# Mutating a minibinder against dephospho-CoA kinase

Our target was bacterial dephospho-CoA kinase.

Target sequence: MKVIGLTGGIATGKSTVTSMLRQLGARIIDADELAREIVGPGQEAWREIVEAFGSEMVRADQTIDREKLRKIIFADPQARKRLESITHPRIRALAQERIGQLAAEGAELVIYAAPLLFENQVHLWLRPVILVACASPGPDEPRGKEKAGRLHH

Starting binder: MSFFIGDKKVSKKEAKEFLKSDEFSERNDEFSEKLYDGFEKWAKRNPKAYQEAISKGGLFLRAIAVFEDDEEEEYDEPALKVEDGKLIIFPN

Modelled complex:
């Protein structure tokens, strides 16, 4: 069984790529779904987040307010490291468990799809990694080096 | 739906077997390491833009276009490209 990491920006058509990879017979593991699963209400990571960041991180439906948490970690590198120490080992463990389940089911090709794959250093424990690009960049895409944000002129 | 390796049209089976191959893994890993190194240089020079990209989730490829100091980017070669219902492996 082969496992391939898949990354690219949200605007790069990652869902289209995963749909086409499914047509090849690939099985897809979505890292964002794993991340939401490990922080579900009453889970160990959920309790640790509430203890570390306060109950104001919890919505009325008992889910973690991911937008509020994202703003905190954007402004504070130590808060980011604290959150990562809670979440990354559990996401990795759940990913390994899902990969093992797919192997037992006879899967030949598994795609681990993660938008922040390099930023979260997933490529250190998962190889190879595919980068995705879209042929038609959006209207708000930056231009040139002096304007930032375009992969190629 | 169509599948390509470079300019060569291939079957679903051929595309799947290529993605599983050592040839794909070796070529793709070299490409990915170049992008990672370029990203690291850019992130060091642009700490605010790096933090913004992290908070937005998945803007990494667009941010790589700015890690050039003063020249045209040579790391704009994706391993996969989707274009007009085509999946192209190593489109360059």
């Amino acid at each position: 069984m082969k496992v391939i990491g898949l990354t690219g920006g949200i605007a790069t058509g990652k869902s289209t790529v995963t749909s086409m990879l499914r047509q090849l017979g690939a099985r897809i593991i979505d890292a964002d779904e794993l991340a939401r699963e490990i922080v579900g209400p009453g889970q160990e990571a959920w309790r640790e987040i509430v203890e570390a960041f306060g109950s104001e991180m919890v919505r009325a439906d008992q889910t973690i307010d991911r937008e509020k948490l994202r703003k905190i970690i954007f402004a504070d590198p130590q808060a980011r490291k604290r959150l990562e120490s809670i979440t990354h080992p559990r996401i990795r463990a759940l990913a390994q468990e899902r990969i093992g389940q797919l192997a037992a089911e006879g899967a030949e090709l598994v795609i681990y799809a993660a938008p922040l794959l390099f930023e979260n250093q997933v490529h250190l424990w998962l190889r190879p990694v595919i980068l995705v690009a879209c042929a038609s960049p959006g209207p708000d895409e930056p231009r040139g080096k002096e304007k930032a944000g375009r992969l190629h002129h | 739906m169509s599948f390509f390796i470079g300019d060569k049209k291939v079957s679903k089976k051929e595309a799947k077997e290529f993605l599983k191959s050592d040839e794909f893994s070796e070529r793709n890993d070299e490409f990915s390491e170049k992008l990672y190194d370029g990203f690291e240089k850019w992130a060091k020079r642009n700490p605010k833009a790096y933090q913004e990209a992290i908070s937005k989730g998945g803007l990494f490829l667009r941010a790589i276009a700015v890690f050039e100091d003063d020249e045209e980017e040579e790391y704009d070669e994706p391993a996969l490209k989707v274009e007009d219902g085509k999946l192209i492996i190593f489109p360059n």

Every structure and outcome here was computationally predicted, and none was confirmed by experiment.

## 1. L19K and F24L

The first mutant changed two hydrophobic binder residues. L19, in helix 1, touched target L109 and formed a backbone hydrogen bond to target K2. F24, in helix 2, rested against target P128 and I130.

With L19K and F24L, the binder was expected to bind less tightly, so the starting design remained the current lead. The mutant could not be placed reliably on the target. Burying a charge or shrinking an aromatic side chain might each have been costly.

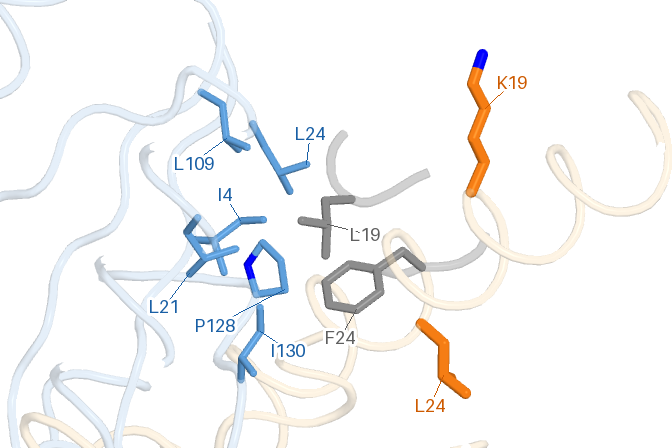
L19K and F24L laid onto the earlier pose near target L24, L109, P128 and I130, with old side chains gray, new ones orange and target residues blue. Here and below, any dashes link polar atoms that lie close in one sampled model; the text follows the consensus of the predictions, so the two can differ.

## 2. L61D

In binder helix 4, L61 lay against target G8 and L131.

Introducing L61D was predicted to raise binding, and this mutant became the current lead. The aspartate found no stable partner, but the binder repositioned and its K20 gained contact with target E108 and L109. Perhaps these surroundings suited a small, charged residue better than a greasy one.

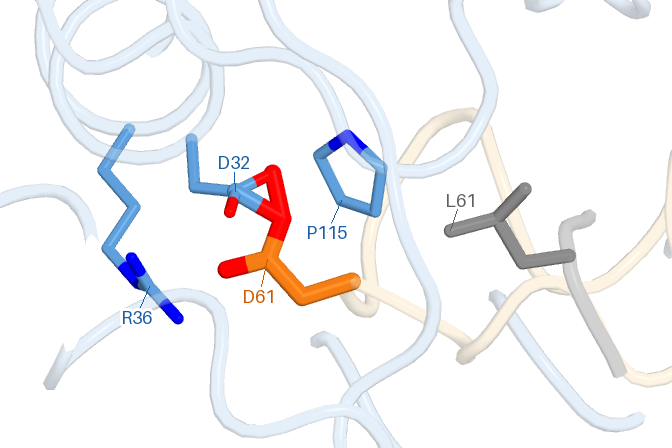
L61D with target D32, R36 and P115.

## 3. E68L

Farther along the same helix, E68 only grazed target R150.

The E68L change seemed to help predicted binding and was carried forward. Leucine also just brushed that arginine, so local contacts offered little explanation. As the binder moved, its D61 hydrogen-bonded to the backbone of target G9 and its K81 reached target A133, although other contacts were lost.

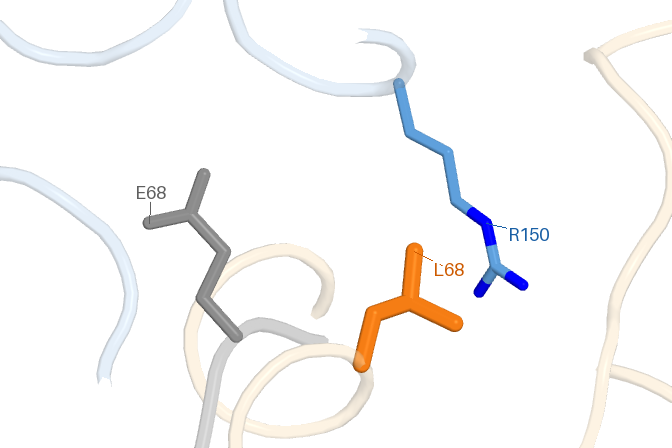
E68L beside target R150.

## 4. P78L

Next came P78, a binder loop residue nestled against target strand residues L131 and A133.

The computed binding call for P78L was essentially no change, and proline stayed. Leucine made no lasting contact and the binder's bond to target G9 disappeared, but binder F24 and N28 settled against target P128. Gains and losses plausibly balanced.

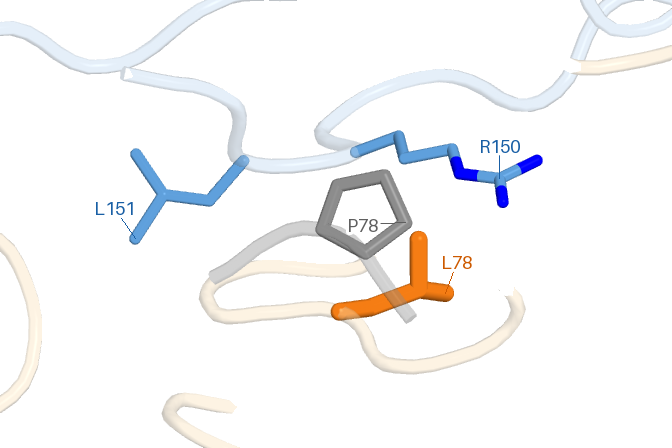
P78L with target R150 and L151.

## 5. Y75E

In the same loop, Y75 made only glancing contact with target R150.

For the Y75E mutant, predicted affinity fell relative to the current lead, so tyrosine was kept. You might have expected a salt bridge, but glutamate found no steady partner. The binder shifted and lost hydrogen bonds to the backbone of target G9 and A133, suggesting that the tyrosine had helped position it indirectly.

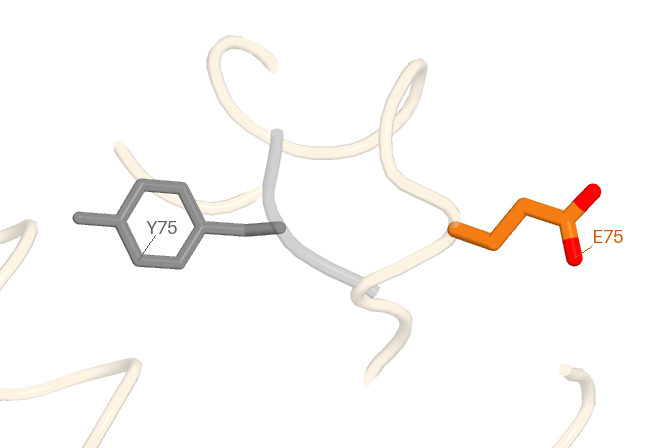
Y75E, with no target residue close enough to be drawn.

## 6. E77Q and L87M

Binder loop residue E77 had no consistent partner, while L87, in strand 3, leaned on target helix residues M20 and L21.

With E77Q and L87M, the binder was expected to bind about as tightly, and neither was adopted. Glutamine skimmed target H152, and methionine kept leucine's partners. One flexible hydrophobic side chain apparently stood in for another.

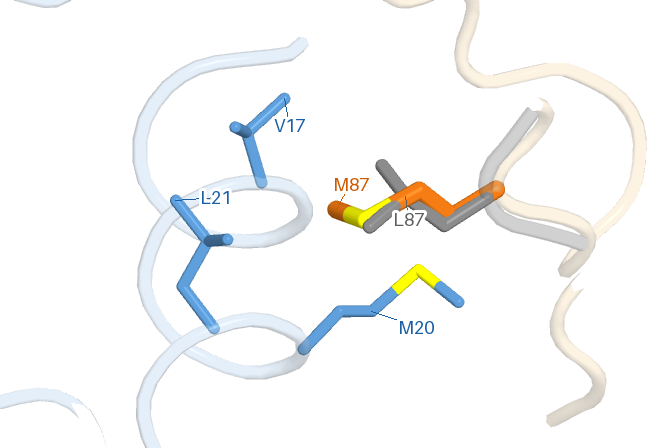
L87M with target V17, M20 and L21.

## 7. K86L

Also in binder strand 3, K86 scarcely reached target M20.

Introducing K86L was predicted to leave binding intact, and the current lead stood. In a shifted arrangement, leucine met target L131, while binder P78 lost target A133 and binder L80 lost target I130. The new hydrophobic contact appeared to come at the expense of existing ones.

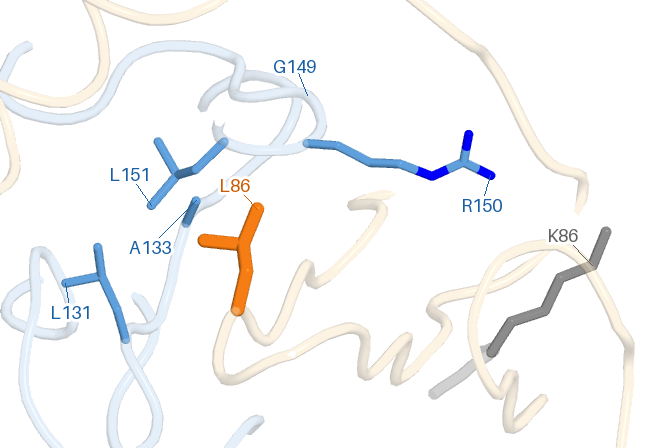
K86L with target L131, A133 and R150.

## 8. Y50S and E74K

Y50, in binder helix 3, had no regular contact with the target, and loop residue E74 lightly brushed target R150.

The Y50S and E74K changes seemed to do little to modelled binding and were set aside. Neither new side chain engaged the target. Both positions were probably peripheral enough to tolerate even a lost ring or a reversed charge.

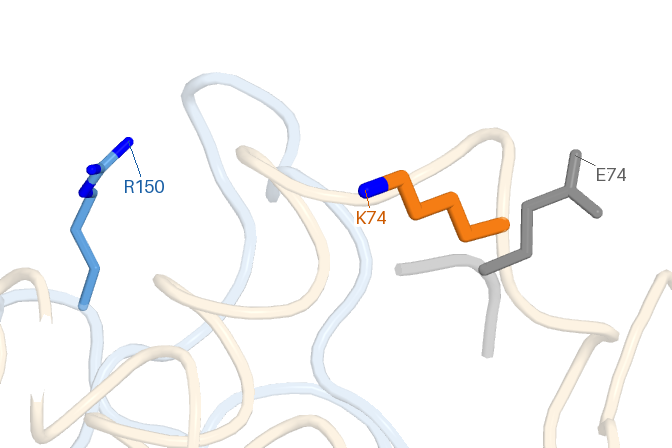
E74K beside target R150.

## 9. S55M

Another helix 3 residue, S55, sat against target F74.

The predicted binding call for S55M was no real change, so serine remained. Methionine touched the same phenylalanine, while binder K81 lost target A133. The longer side chain found no additional partner, which may be why it brought no benefit.

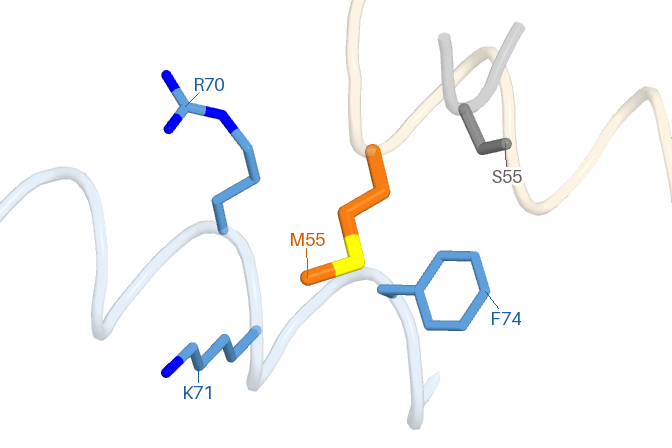
S55M with target R70, K71 and F74.

## 10. L59I

Near the start of binder helix 4, L59 rested on target E119.

For the L59I mutant, computed affinity stayed about level, and the current lead was unchanged. Isoleucine kept that contact and added target L116. Moving the side chain's branch point evidently mattered little, even with an extra neighbour.

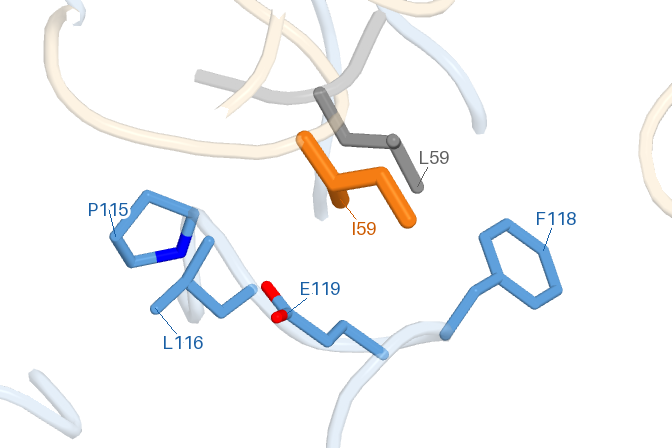
L59I with target L116, F118 and E119.

## 11. L59K and P78L

This mutant revisited binder L59, against target E119, and binder P78, against target L131 and A133.

With L59K and P78L, the binder was expected to bind roughly as tightly, and neither was retained. Lysine formed no stable pairing with the target glutamate, and L78 met target G149 as the binder moved. Together with L59I, this suggested that leucine was not essential at position 59.

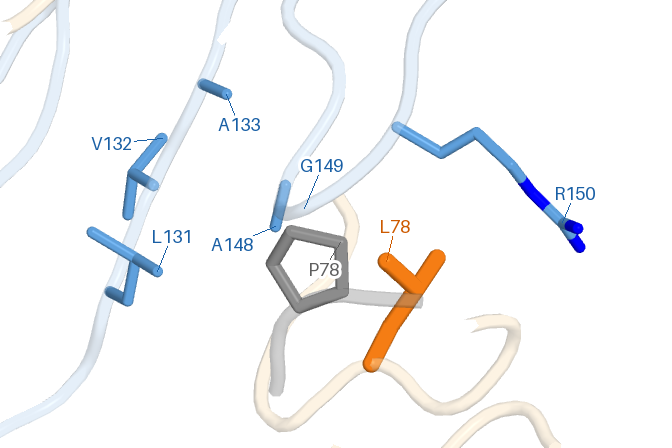
P78L with target L131, A133 and G149.

## 12. K20L and P78Y

K20, in binder helix 1, formed a salt bridge with target E108 and touched target L109. Binder P78 still lay against target L131 and A133.

Introducing K20L and P78Y was predicted to raise binding, giving a new current lead. L20 contacted target E108 and L109 and made a backbone hydrogen bond to target K2, while Y78 covered target V132 and A133. Binder E17 also no longer crowded the like-charged target E108. Better packing and less repulsion may have outweighed the lost salt bridge, but neither mutation was tested alone.

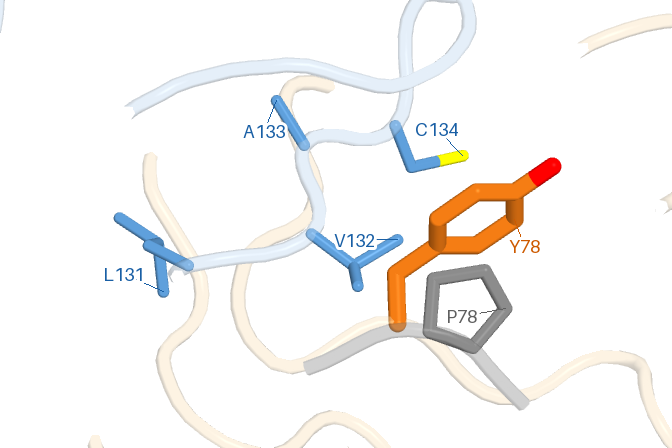
P78Y with target L131, V132, A133 and C134.

## 13. A15L and L80V

A15, in binder helix 1, touched target L24. L80, in strand 2, made only faint contact with target L21, L131, V132 and A133.

The A15L and L80V changes seemed to hurt predicted binding and were dropped. L15 still met target L24, and V80 reached target V17 and I130. However, the binder moved, separating its L35 from target F118 and its I54 from target R80 and E119. Either size change could have disturbed the overall fit.

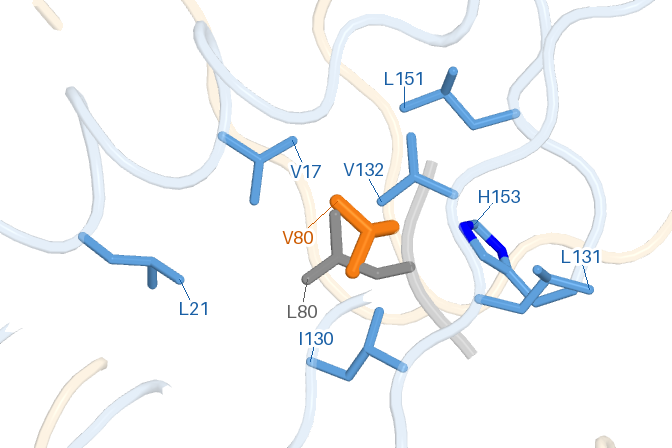
L80V with target V17, L21, I130 and V132.

## 14. M1E and I54Y

The binder's first residue, M1, lay against target M20 and Q23. I54, in helix 3, contacted target R80 and E119.

The computed binding call for M1E with I54Y was a gain, and both joined the current lead. Each kept its neighbours and added a hydrogen bond, E1 to target Q23 and Y54 to target E84. Elsewhere, binder E40 bonded to target H123. Adding polar groups while preserving packing probably helped, although the credit could not be divided.

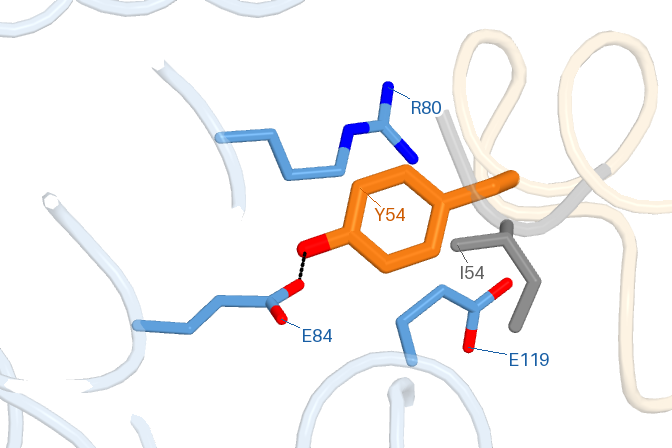
I54Y with target R80, E84 and E119.

## 15. F3W and E83A

F3, in binder strand 1, rested on target M20 and L24, while E83, in strand 2, had no persistent partner.

For the F3W and E83A mutant, predicted affinity rose, and it became the current lead. W3 lay against target M20 and Q23, and A83 grazed target A135. Binder Y36 gained contact with target L117 and a hydrogen bond to the backbone of target R127. The broader ring, the removal of an unpaired charge, or both may have improved the fit.

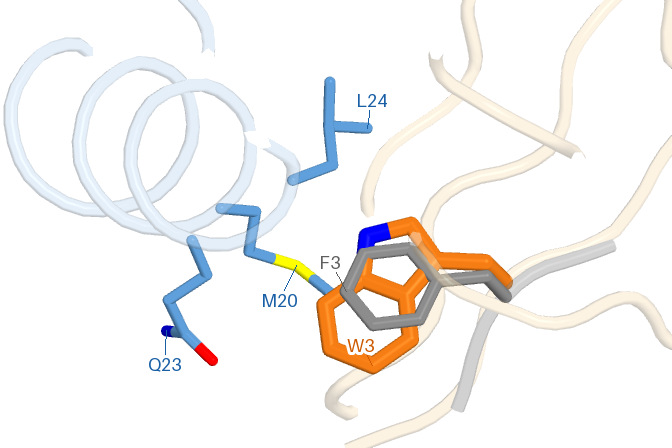
F3W with target M20, Q23 and L24.

## 16. D61L and E77D

By now, binder D61 formed a salt bridge with target R150, and binder E77 leaned against target L131.

With D61L and E77D, the binder was expected to bind far less tightly, so the current lead held. L61 touched target G8 but could not form the salt bridge, the shorter D77 lost its contact, and the binder shifted. The earlier L61D result made position 61 a likely contributor, though E77D may have added to the damage.

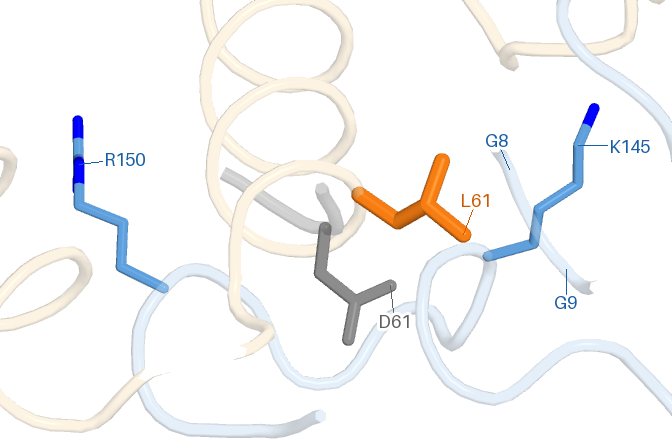
D61L with target G8, G9, K145 and R150.

## What the predictions favored

The best design was mutant 15, carrying M1E, F3W, K20L, I54Y, L61D, E68L, P78Y and E83A. It was predicted to bind far better than the start, with a confidently modelled interface.

Final binder: ESWFIGDKKVSKKEAKEFLLSDEFSERNDEFSEKLYDGFEKWAKRNPKAYQEAYSKGGLFDRAIAVFLDDEEEEYDEYALKVADGKLIIFPN

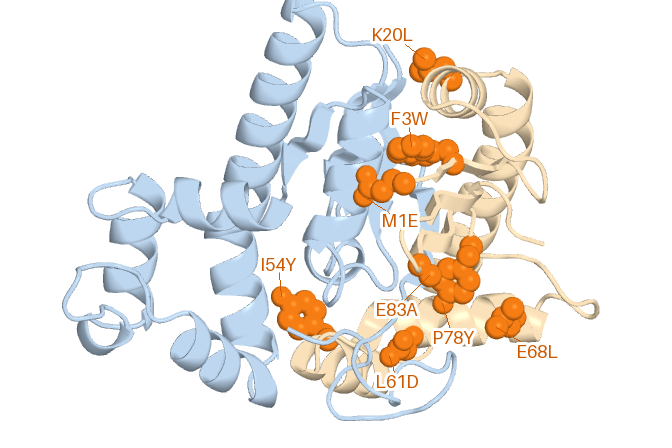
The whole final complex, with the target pale blue, the binder pale orange and side chains that differ from the start as orange spheres.

So what did this target want? The predictions favored a hydrophobic centre, with binder F24, F31, L35, Y36, F39, F60 and Y78 covering the surface around target F118 and I130 through A133. Alongside it, binder A79, L80 and V82 paired backbone to backbone with the target stretch from L131 to A135. Binder W3, L19, L20 and L87 supplied aromatic or aliphatic side chains around target M20, L24 and L109. Many of these positions were never varied, so their roles rested on modelled contacts alone.

Around that centre, the predictions favored polar groups with matching partners. Aspartate at binder position 61, which ended up paired with target R150, had the clearest support. Binder Y54 facing target E84 and binder E1 facing target Q23 were supported as a pair. Leucine at binder position 68 and tyrosine at 75 were each preferred to glutamate despite little direct contact.

The changes to avoid were Y75E and the combinations L19K with F24L, A15L with L80V, and especially D61L with E77D. Extra bulk or an opposite charge nearby was not enough: the predictions favored side chains that suited their neighbours while keeping the rest of the binder well seated.